User: The target is a GAF domain-containing protein from Paenibacillus, and my binder is a nanobody. Where do they meet?

Target sequence: MPEIIGIAAEQLHRLRLDTHSDFVAVALPDSDQRIRFHYADGNDNDRYRHMIVRSGRGVAGVAILLDRMSRLEKGHPQFEKLRLECPVMLAEKLYAAVAIPVILPLNGRGVLLTGSRSFRTYTDHETELMLMTTEAISEWFRINEITEKK

Starting nanobody: QVQLQESGGGLVQAGESLRLSCAASGGTFRIIAFGWFRQAPGKEREFVASITRLRGRTYAMDFVKGRFTISRDNSKNTLYLQMNSLKPEDTAVYYCAALKFLSFNWDESDVAYWGQGTQVTVSS

Predicted starting complex, target first:
């Protein structure tokens, strides 16, 4: 487990720098099947650790519900509602975010959230790197599942 | 231990196409992606394109986007780089790589295994 934490932290840090983001975090299902934030980079506080992603609520919950990328940026018809429904965006003072589901073993789902403390629009290149990062995270969990059965 | 062997390099004229292959063998423990890098004479090795191991999601740098396509054939354990509309500035040794991390700012610690390289020369 310490190894996966270090690997996840390094990959999130690279994504944050490459996308010029202020915050990156990964939420994962726990043993009670609640999706909680476990890893973050660029966070100003540790409040993310107590936050749950609820399907359909906020940018992260919408990504889970629809099983695809969800974006929240200035001009979105439901900007205020979706931001208020996403506690991590409030706690980290984010005004732009992209949430992408992370595919996990046994049909599990997590979410990768990338965000900025300023209004902005992410480019196609930046969102493509976010998508690739979700696959890297999925592969790391698949590899660790194999390693743990020894 | 992963072994990577490139092939398909050669001399071509500007505007032509070339397809590089990379045969992979051995264990792929801790590998999340494969990629192509290139090194022109007198320059640092630079990232060209990558493909994720799990679902085959691809990314290519802007200087080759629209011209180069990375792909793979799982039945043959082979990675490909289709290079179209080649230019003299594409002249380089091309390397296949097995990746531990994804980044736009690569360093040698991000790459677990390198191939031997294959020369591509594009004449004007």
């Amino acid at each position: 487990m310490p190894e996966i934490i270090g690997i996840a932290a390094e990959q999130l840090h690279r994504l944050r720098l490459d996308t010029h983001s202020d915050f990156v975090a990964v939420a994962l299902p726990d043993s009670d099947q609640r999706i909680r934030f476990h890893y973050a980079d660029g966070n100003d506080n540790d409040r993310y650790r107590h936050m749950i992603v609820r399907s359909g609520r906020g940018v992260a919950g919408v990504a889970i519900l629809l099983d695809r990328m969800s974006r929240l940026e200035k001009g979105h018809p439901q900007f205020e509602k979706l931001r208020l429904e996403c506690p991590v965006m409030l706690a980290e003072k984010l005004y732009a975010a992209v949430a992408i589901p992370v595919i996990l073993p046994l049909n599990g789902r997590g979410v990768l959230l990338t965000g900025s403390r300023s209004f902005r629009t992410y480019t196609d290149h930046e969102t493509e790197l976010m998508l690739m990062t979700t696959e890297a995270i999925s592969e790391w969990f698949r590899i660790n599942e194999i390693t743990e059965k020894k | 231990q992963v072994q990577l062997q490139e092939s398909g390099g050669g001399l071509v004229q500007a505007g032509e196409s070339l397809r590089l292959s990379c045969a992979a063998s051995g264990g792929t423990f801790r590998i999340i992606a494969f990629g192509w890098f290139r090194q022109a004479p007198g320059k640092e090795r630079e990232f060209v394109a990558s493909i994720t191991r799990l679902r085959g999601r691809t990314y290519a740098m802007d200087f080759v986007k629209g011209r180069f396509t990375i792909s793979r054939d799982n039945s043959k354990n082979t990675l490909y780089l289709q290079m179209n509309s080649l230019k003299p500035e594409d002249t380089a040794v091309y390397y296949c790589a097995a990746l531990k991390f994804l980044s736009f700012n690569w360093d040698e610690s991000d790459v677990a295994y390198w191939g031997q390289g294959t020369q591509v020369t594009v004449s004007s």

Expert: The structures and binding effects described here are all computational predictions, not measurements. Numbering runs sequentially along each chain, without an antibody scheme.

The site is mostly helical. The nanobody's CDR1 loop lies by target A136, W140 and I143. CDR2 covers target L131 and M132 and the acidic E135 and E139, while CDR3 meets the target's stretch from I7 to D18. Each variant is compared with the parent sequence, the best design up to that point.

User: What does R57Y do?

Expert: It is predicted to stabilize the complex and joins the parent sequence. In CDR2, arginine lies against target E128, L131 and M132 and forms a salt bridge with E135. Tyrosine keeps only L131 and M132, which suggests that an aromatic ring suits this nonpolar patch well enough to offset the lost charge pair.

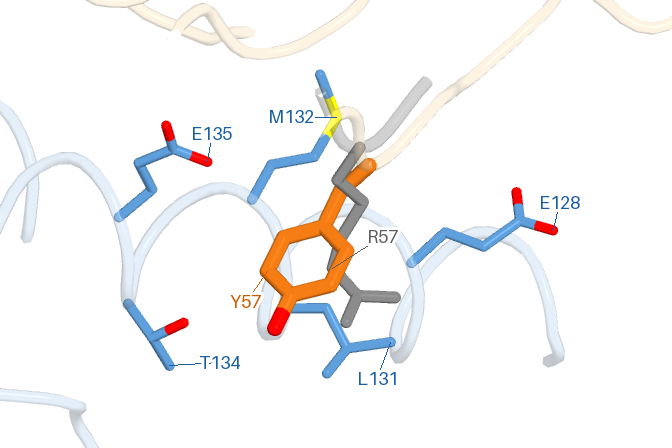
R57Y, with the old side chain gray, the new one orange, and target residues including L131, M132 and E135 blue. Throughout, dashed lines are the polar contacts of just the one model drawn; the discussion ignores those that don't recur across predictions.

User: How about T52V/L54P?

Expert: This variant scores far below the parent and has no reliable pose. Both original residues hydrogen-bond to target E135, L54 through its backbone. Valine lacks a hydroxyl and proline a backbone NH, so either could be responsible.

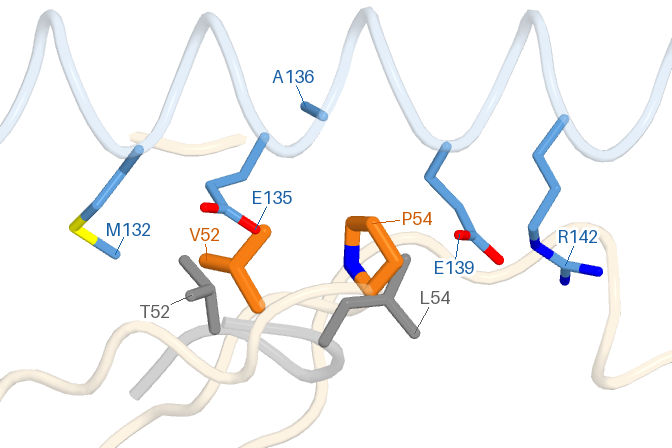
T52V/L54P beside target M132, E135 and E139.

User: And Y57M/Y59H/S109V?

Expert: It scores below the parent. Methionine keeps the contacts with target L131 and M132, but histidine loses Y59's hold on target H125 and M132, and the pose shifts. Binder position 109 has little contact either way. The loss at 59 is a plausible cause, though it is not isolated.

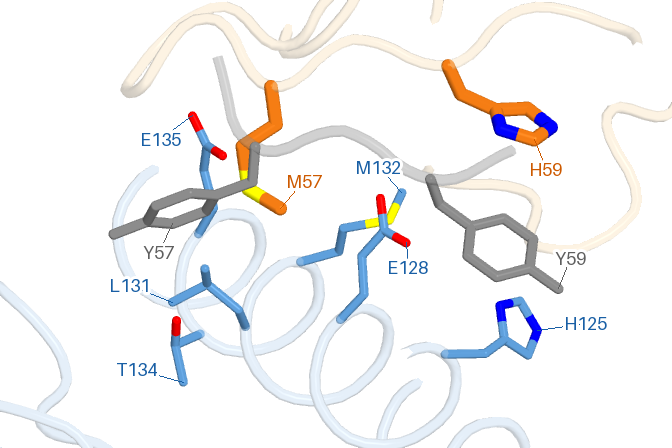
Y57M/Y59H with target H125, L131 and M132.

User: What happens with L54S?

Expert: It is predicted to destabilize the complex greatly. Serine trades leucine's contacts with target E135 for hydrogen bonds to E139 and R142, while binder T52 comes off target M132. The new polar contacts apparently fail to repay those losses.

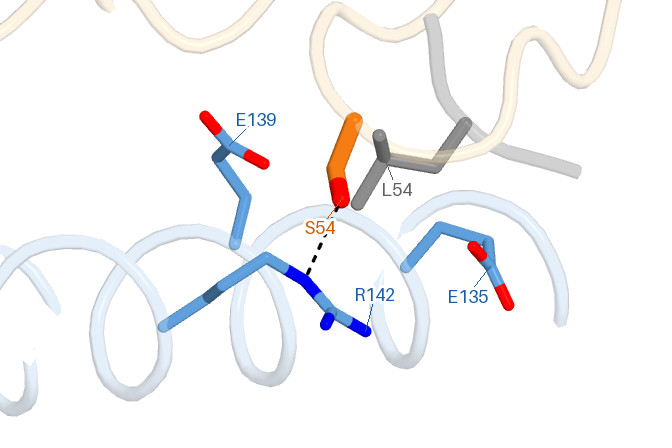
L54S near target E135, E139 and R142.

User: What about Y57K/L102R?

Expert: The pair scores far below the parent, with no dependable placement. Both original side chains rest on target M132, so positive charges may be poorly tolerated against that nonpolar surface.

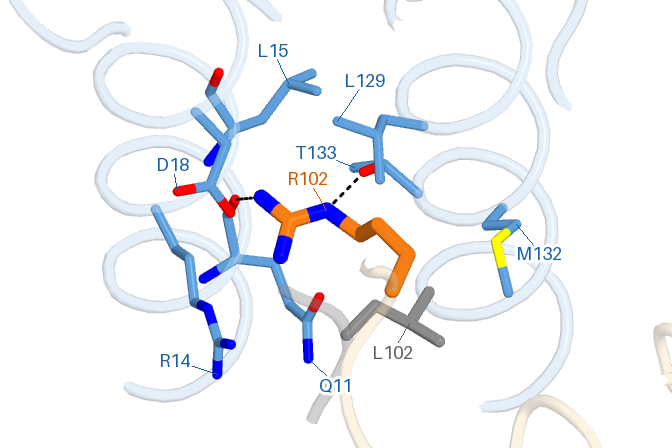
L102R among target Q11, L129 and M132.

User: In CDR1, what does F29H/I32L do?

Expert: Strong destabilization is predicted, and the binding geometry becomes uncertain. In the parent, F29 touches target I143 and I32 touches target A136. A more polar ring or different branching might spoil these hydrophobic fits.

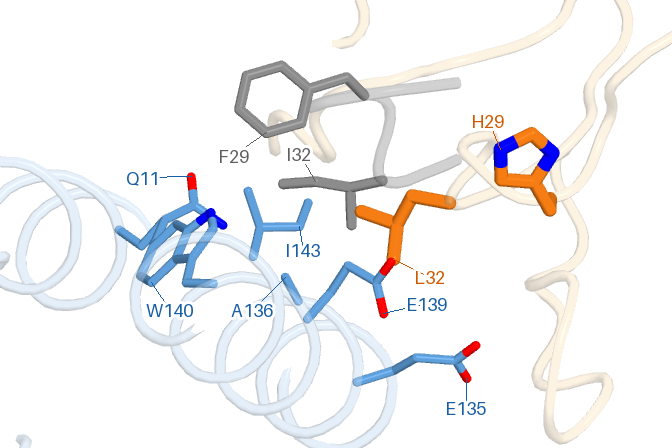
F29H/I32L with target A136, W140 and I143.

User: How does R55N fare?

Expert: It scores below the parent. Asparagine preserves the backbone hydrogen bond and packing with target E135 but no longer reaches target I103. Arginine's length therefore seems useful here.

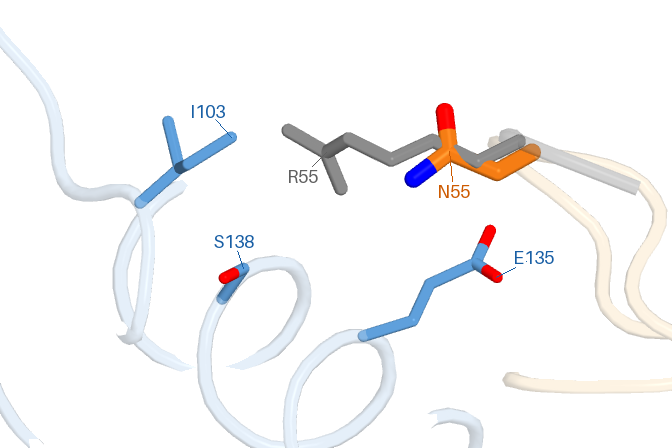
R55N beside target I103, E135 and S138.

User: And L54K/Y57W/T58N?

Expert: Together they are predicted to destabilize the complex. Position 54 moves its packing from target E135 to E139, tryptophan adds target E135 to the contacts tyrosine makes, and 58 stays peripheral. These contacts do not explain the drop.

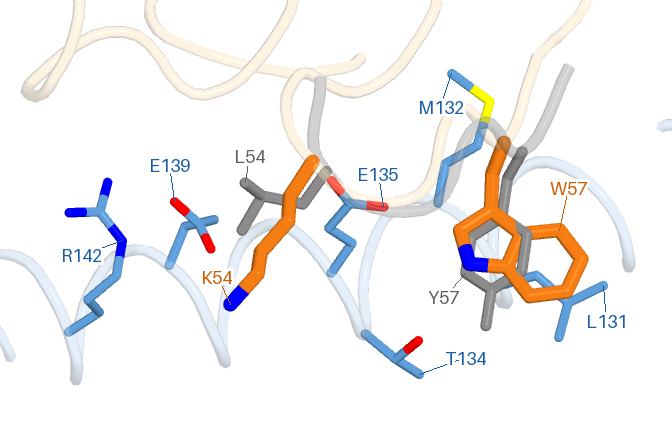
L54K/Y57W with target L131, M132, E135 and E139.

User: What does T52R do?

Expert: It scores far below the parent and yields no trustworthy pose. Threonine fits against target M132 and hydrogen-bonds to E135. Arginine complements that acid in charge, but is probably too large for the space.

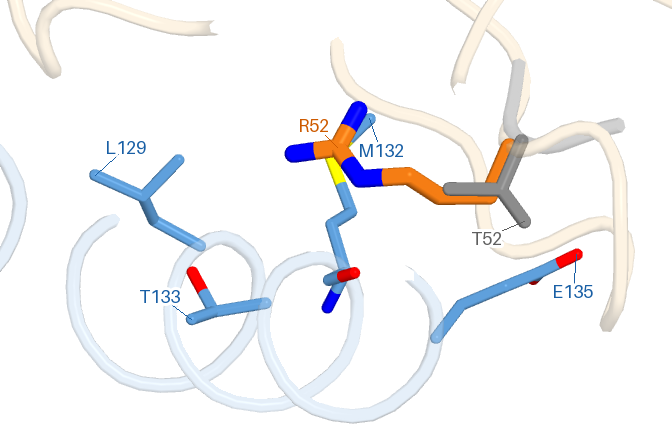
T52R laid onto the parent's pose, near target M132 and E135.

User: What about L54Y?

Expert: This mutation scores below the parent. Tyrosine retains leucine's contacts with target E135 and adds packing and a hydrogen bond to E139, so the contacts offer no clear reason for the decline.

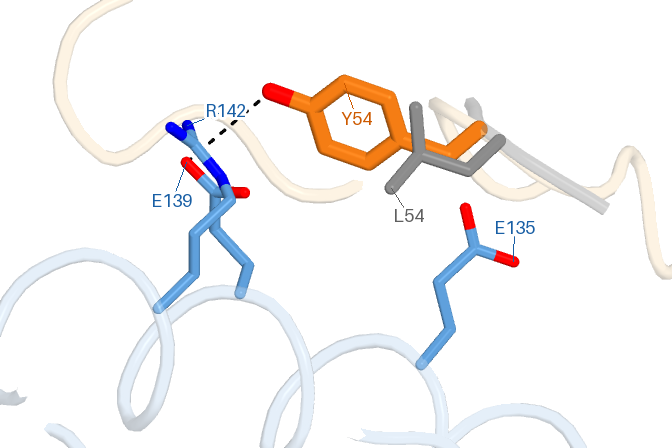
L54Y beside target E135, E139 and R142.

User: How does R53E/Y59W compare?

Expert: It is predicted to destabilize the complex substantially. Glutamate removes R53's salt bridge to target E139 and puts a negative charge near it. Tryptophan keeps target H125 and M132 and adds E128, making the charge reversal the likelier cause.

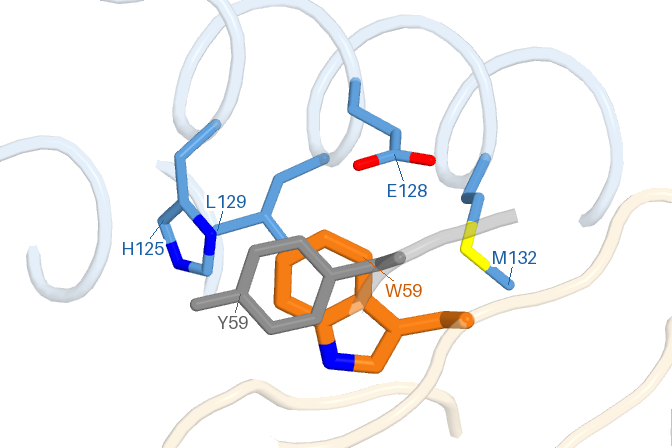
Y59W with target H125, E128 and M132.

User: And R30Q/N105I?

Expert: The variant scores far below the parent, and its placement is unresolved. R30 only grazes the target in the parent, whereas N105 hydrogen-bonds to target D18. Isoleucine's side chain cannot make that bond, which may be the greater loss.

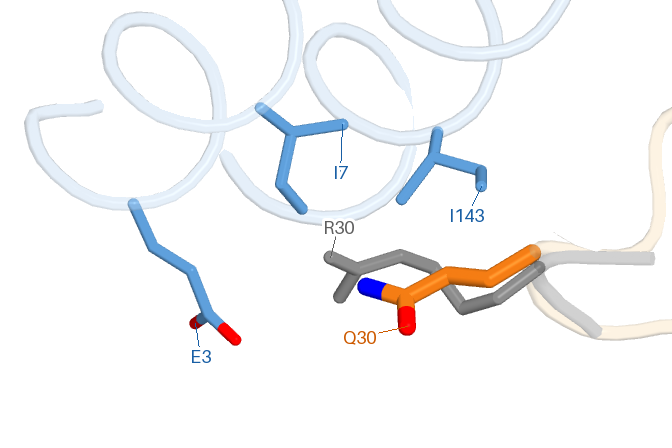
R30Q near target E3, I7 and I143.

User: What happens with L54K/F101I/L102I?

Expert: It is predicted to stabilize the complex greatly, and all three mutations enter the parent sequence. Lysine keeps the backbone bond to target E135 and gains a salt bridge to E139, despite the target's positive R142 nearby. I101 retains phenylalanine's contacts with target I7, E10, Q11 and R14. I102 keeps target Q11 and M132 and adds L129, while binder S103 and N105 gain hydrogen bonds to target R14.

CDR3 may be seated better, but no single mutation can take the credit. L54K also appears in an earlier, lower-scoring variant without that salt bridge, so its value may depend on context.

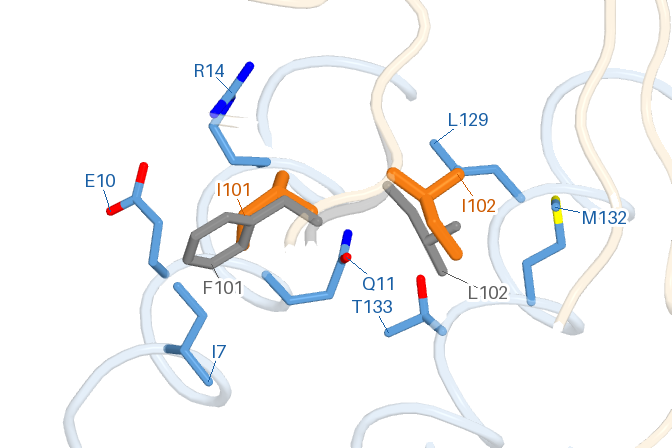
F101I/L102I with target Q11, R14, L129 and M132.

User: What does S50D/R55L do?

Expert: It scores far below the new parent, without a credible pose. Leucine replaces the arginine that spans target I103 and E135, and aspartate puts a charge at the edge of target M132. Both make CDR2 more negative, which probably suits this acidic helix poorly.

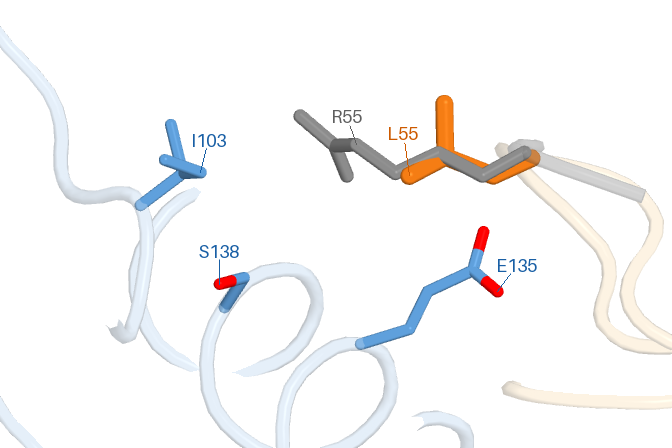
R55L beside target I103, E135 and S138.

User: How about F29I/I101L/D110Y?

Expert: Destabilization is predicted. Position 29 remains marginal, leucine at 101 loses target I7, and tyrosine replaces D110's salt bridge to target R14 with a hydrogen bond and packing. Either CDR3 change could account for the result.

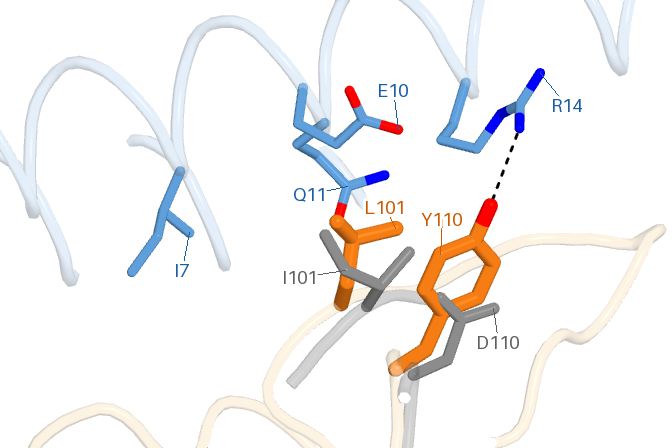
I101L/D110Y with target I7, E10, Q11 and R14.

User: And R30S/R53Y/R55I?

Expert: This combination scores far below the parent. Backbone bonds to target E135 survive, but 53 loses its salt bridge to target E139 and 55 loses target I103. Position 30 makes little contact before or after. Removing three arginines likely weakens the modelled attraction to this acidic surface.

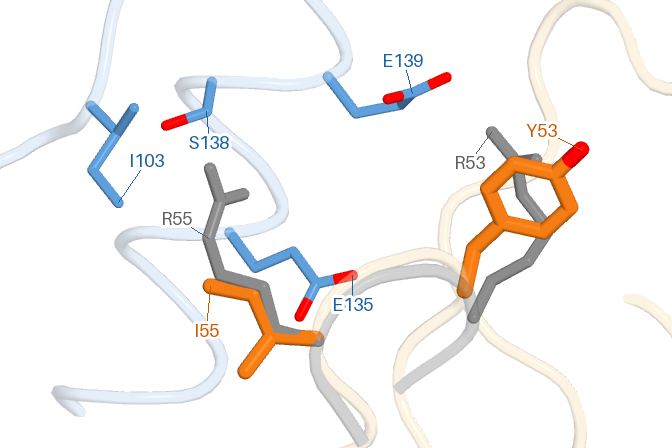
R53Y/R55I near target I103, E135 and E139.

User: What about S103H/D110G?

Expert: It is predicted to destabilize the complex severely. Histidine bonds to target E10 in place of serine's partners, R14 and D18, and glycine gives up the salt bridge to target R14. The polar network anchoring CDR3 appears to unravel.

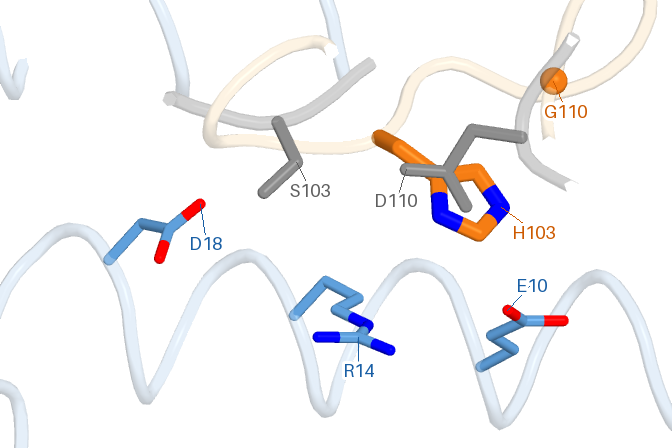
S103H/D110G with target E10, R14 and D18.

User: How does F104A/W106P fare?

Expert: It scores above the parent, and both mutations are kept. Alanine loses phenylalanine's contact with target H125 but preserves the backbone bond to D18 and packing against D18 and L129. W106 only brushes target R14, and proline makes no lasting contact. Elsewhere, binder Y59 gains target L129, while CDR3 loses target I7. The contacts do not clearly explain the gain, though proline might favor a suitable loop shape.

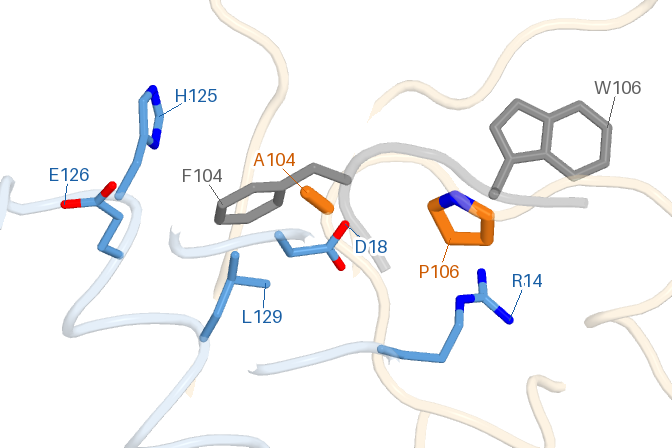
F104A/W106P beside target R14, D18, H125 and L129.

User: Which design is best overall?

Expert: The one carrying L54K/R57Y/F101I/L102I/F104A/W106P, which scores far above the start and has a confidently predicted interface.

Final sequence: QVQLQESGGGLVQAGESLRLSCAASGGTFRIIAFGWFRQAPGKEREFVASITRKRGYTYAMDFVKGRFTISRDNSKNTLYLQMNSLKPEDTAVYYCAALKIISANPDESDVAYWGQGTQVTVSS

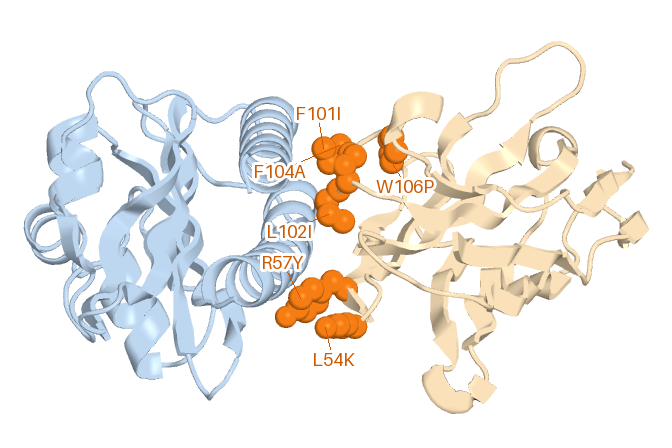
The final complex, with the target pale blue, the binder pale orange and side chains that differ from the start as orange spheres.

User: What does this target want from a binder?

Expert: The predictions favor nonpolar cover over target L129, L131 and M132, supplied by tyrosines at binder 57 and 59 and isoleucine at 102. Around target E135 and E139, they favor a small hydrogen-bonding threonine at 52 and long, positive side chains at 53 to 55. In CDR3, they favor isoleucine at 101 against target E10 and Q11, serine at 103 and aspartate at 110 engaging target R14, and a backbone bond from 104 to target D18, for which alanine suffices.

They disfavor arginine at 52, serine or tyrosine at 54, shortening 55, stripping positive charge from 53 and 55, adding charge over target M132, and disrupting the bonds to target R14 and D18. Of the retained mutations, only R57Y is assessed alone, so the others are supported only in combination.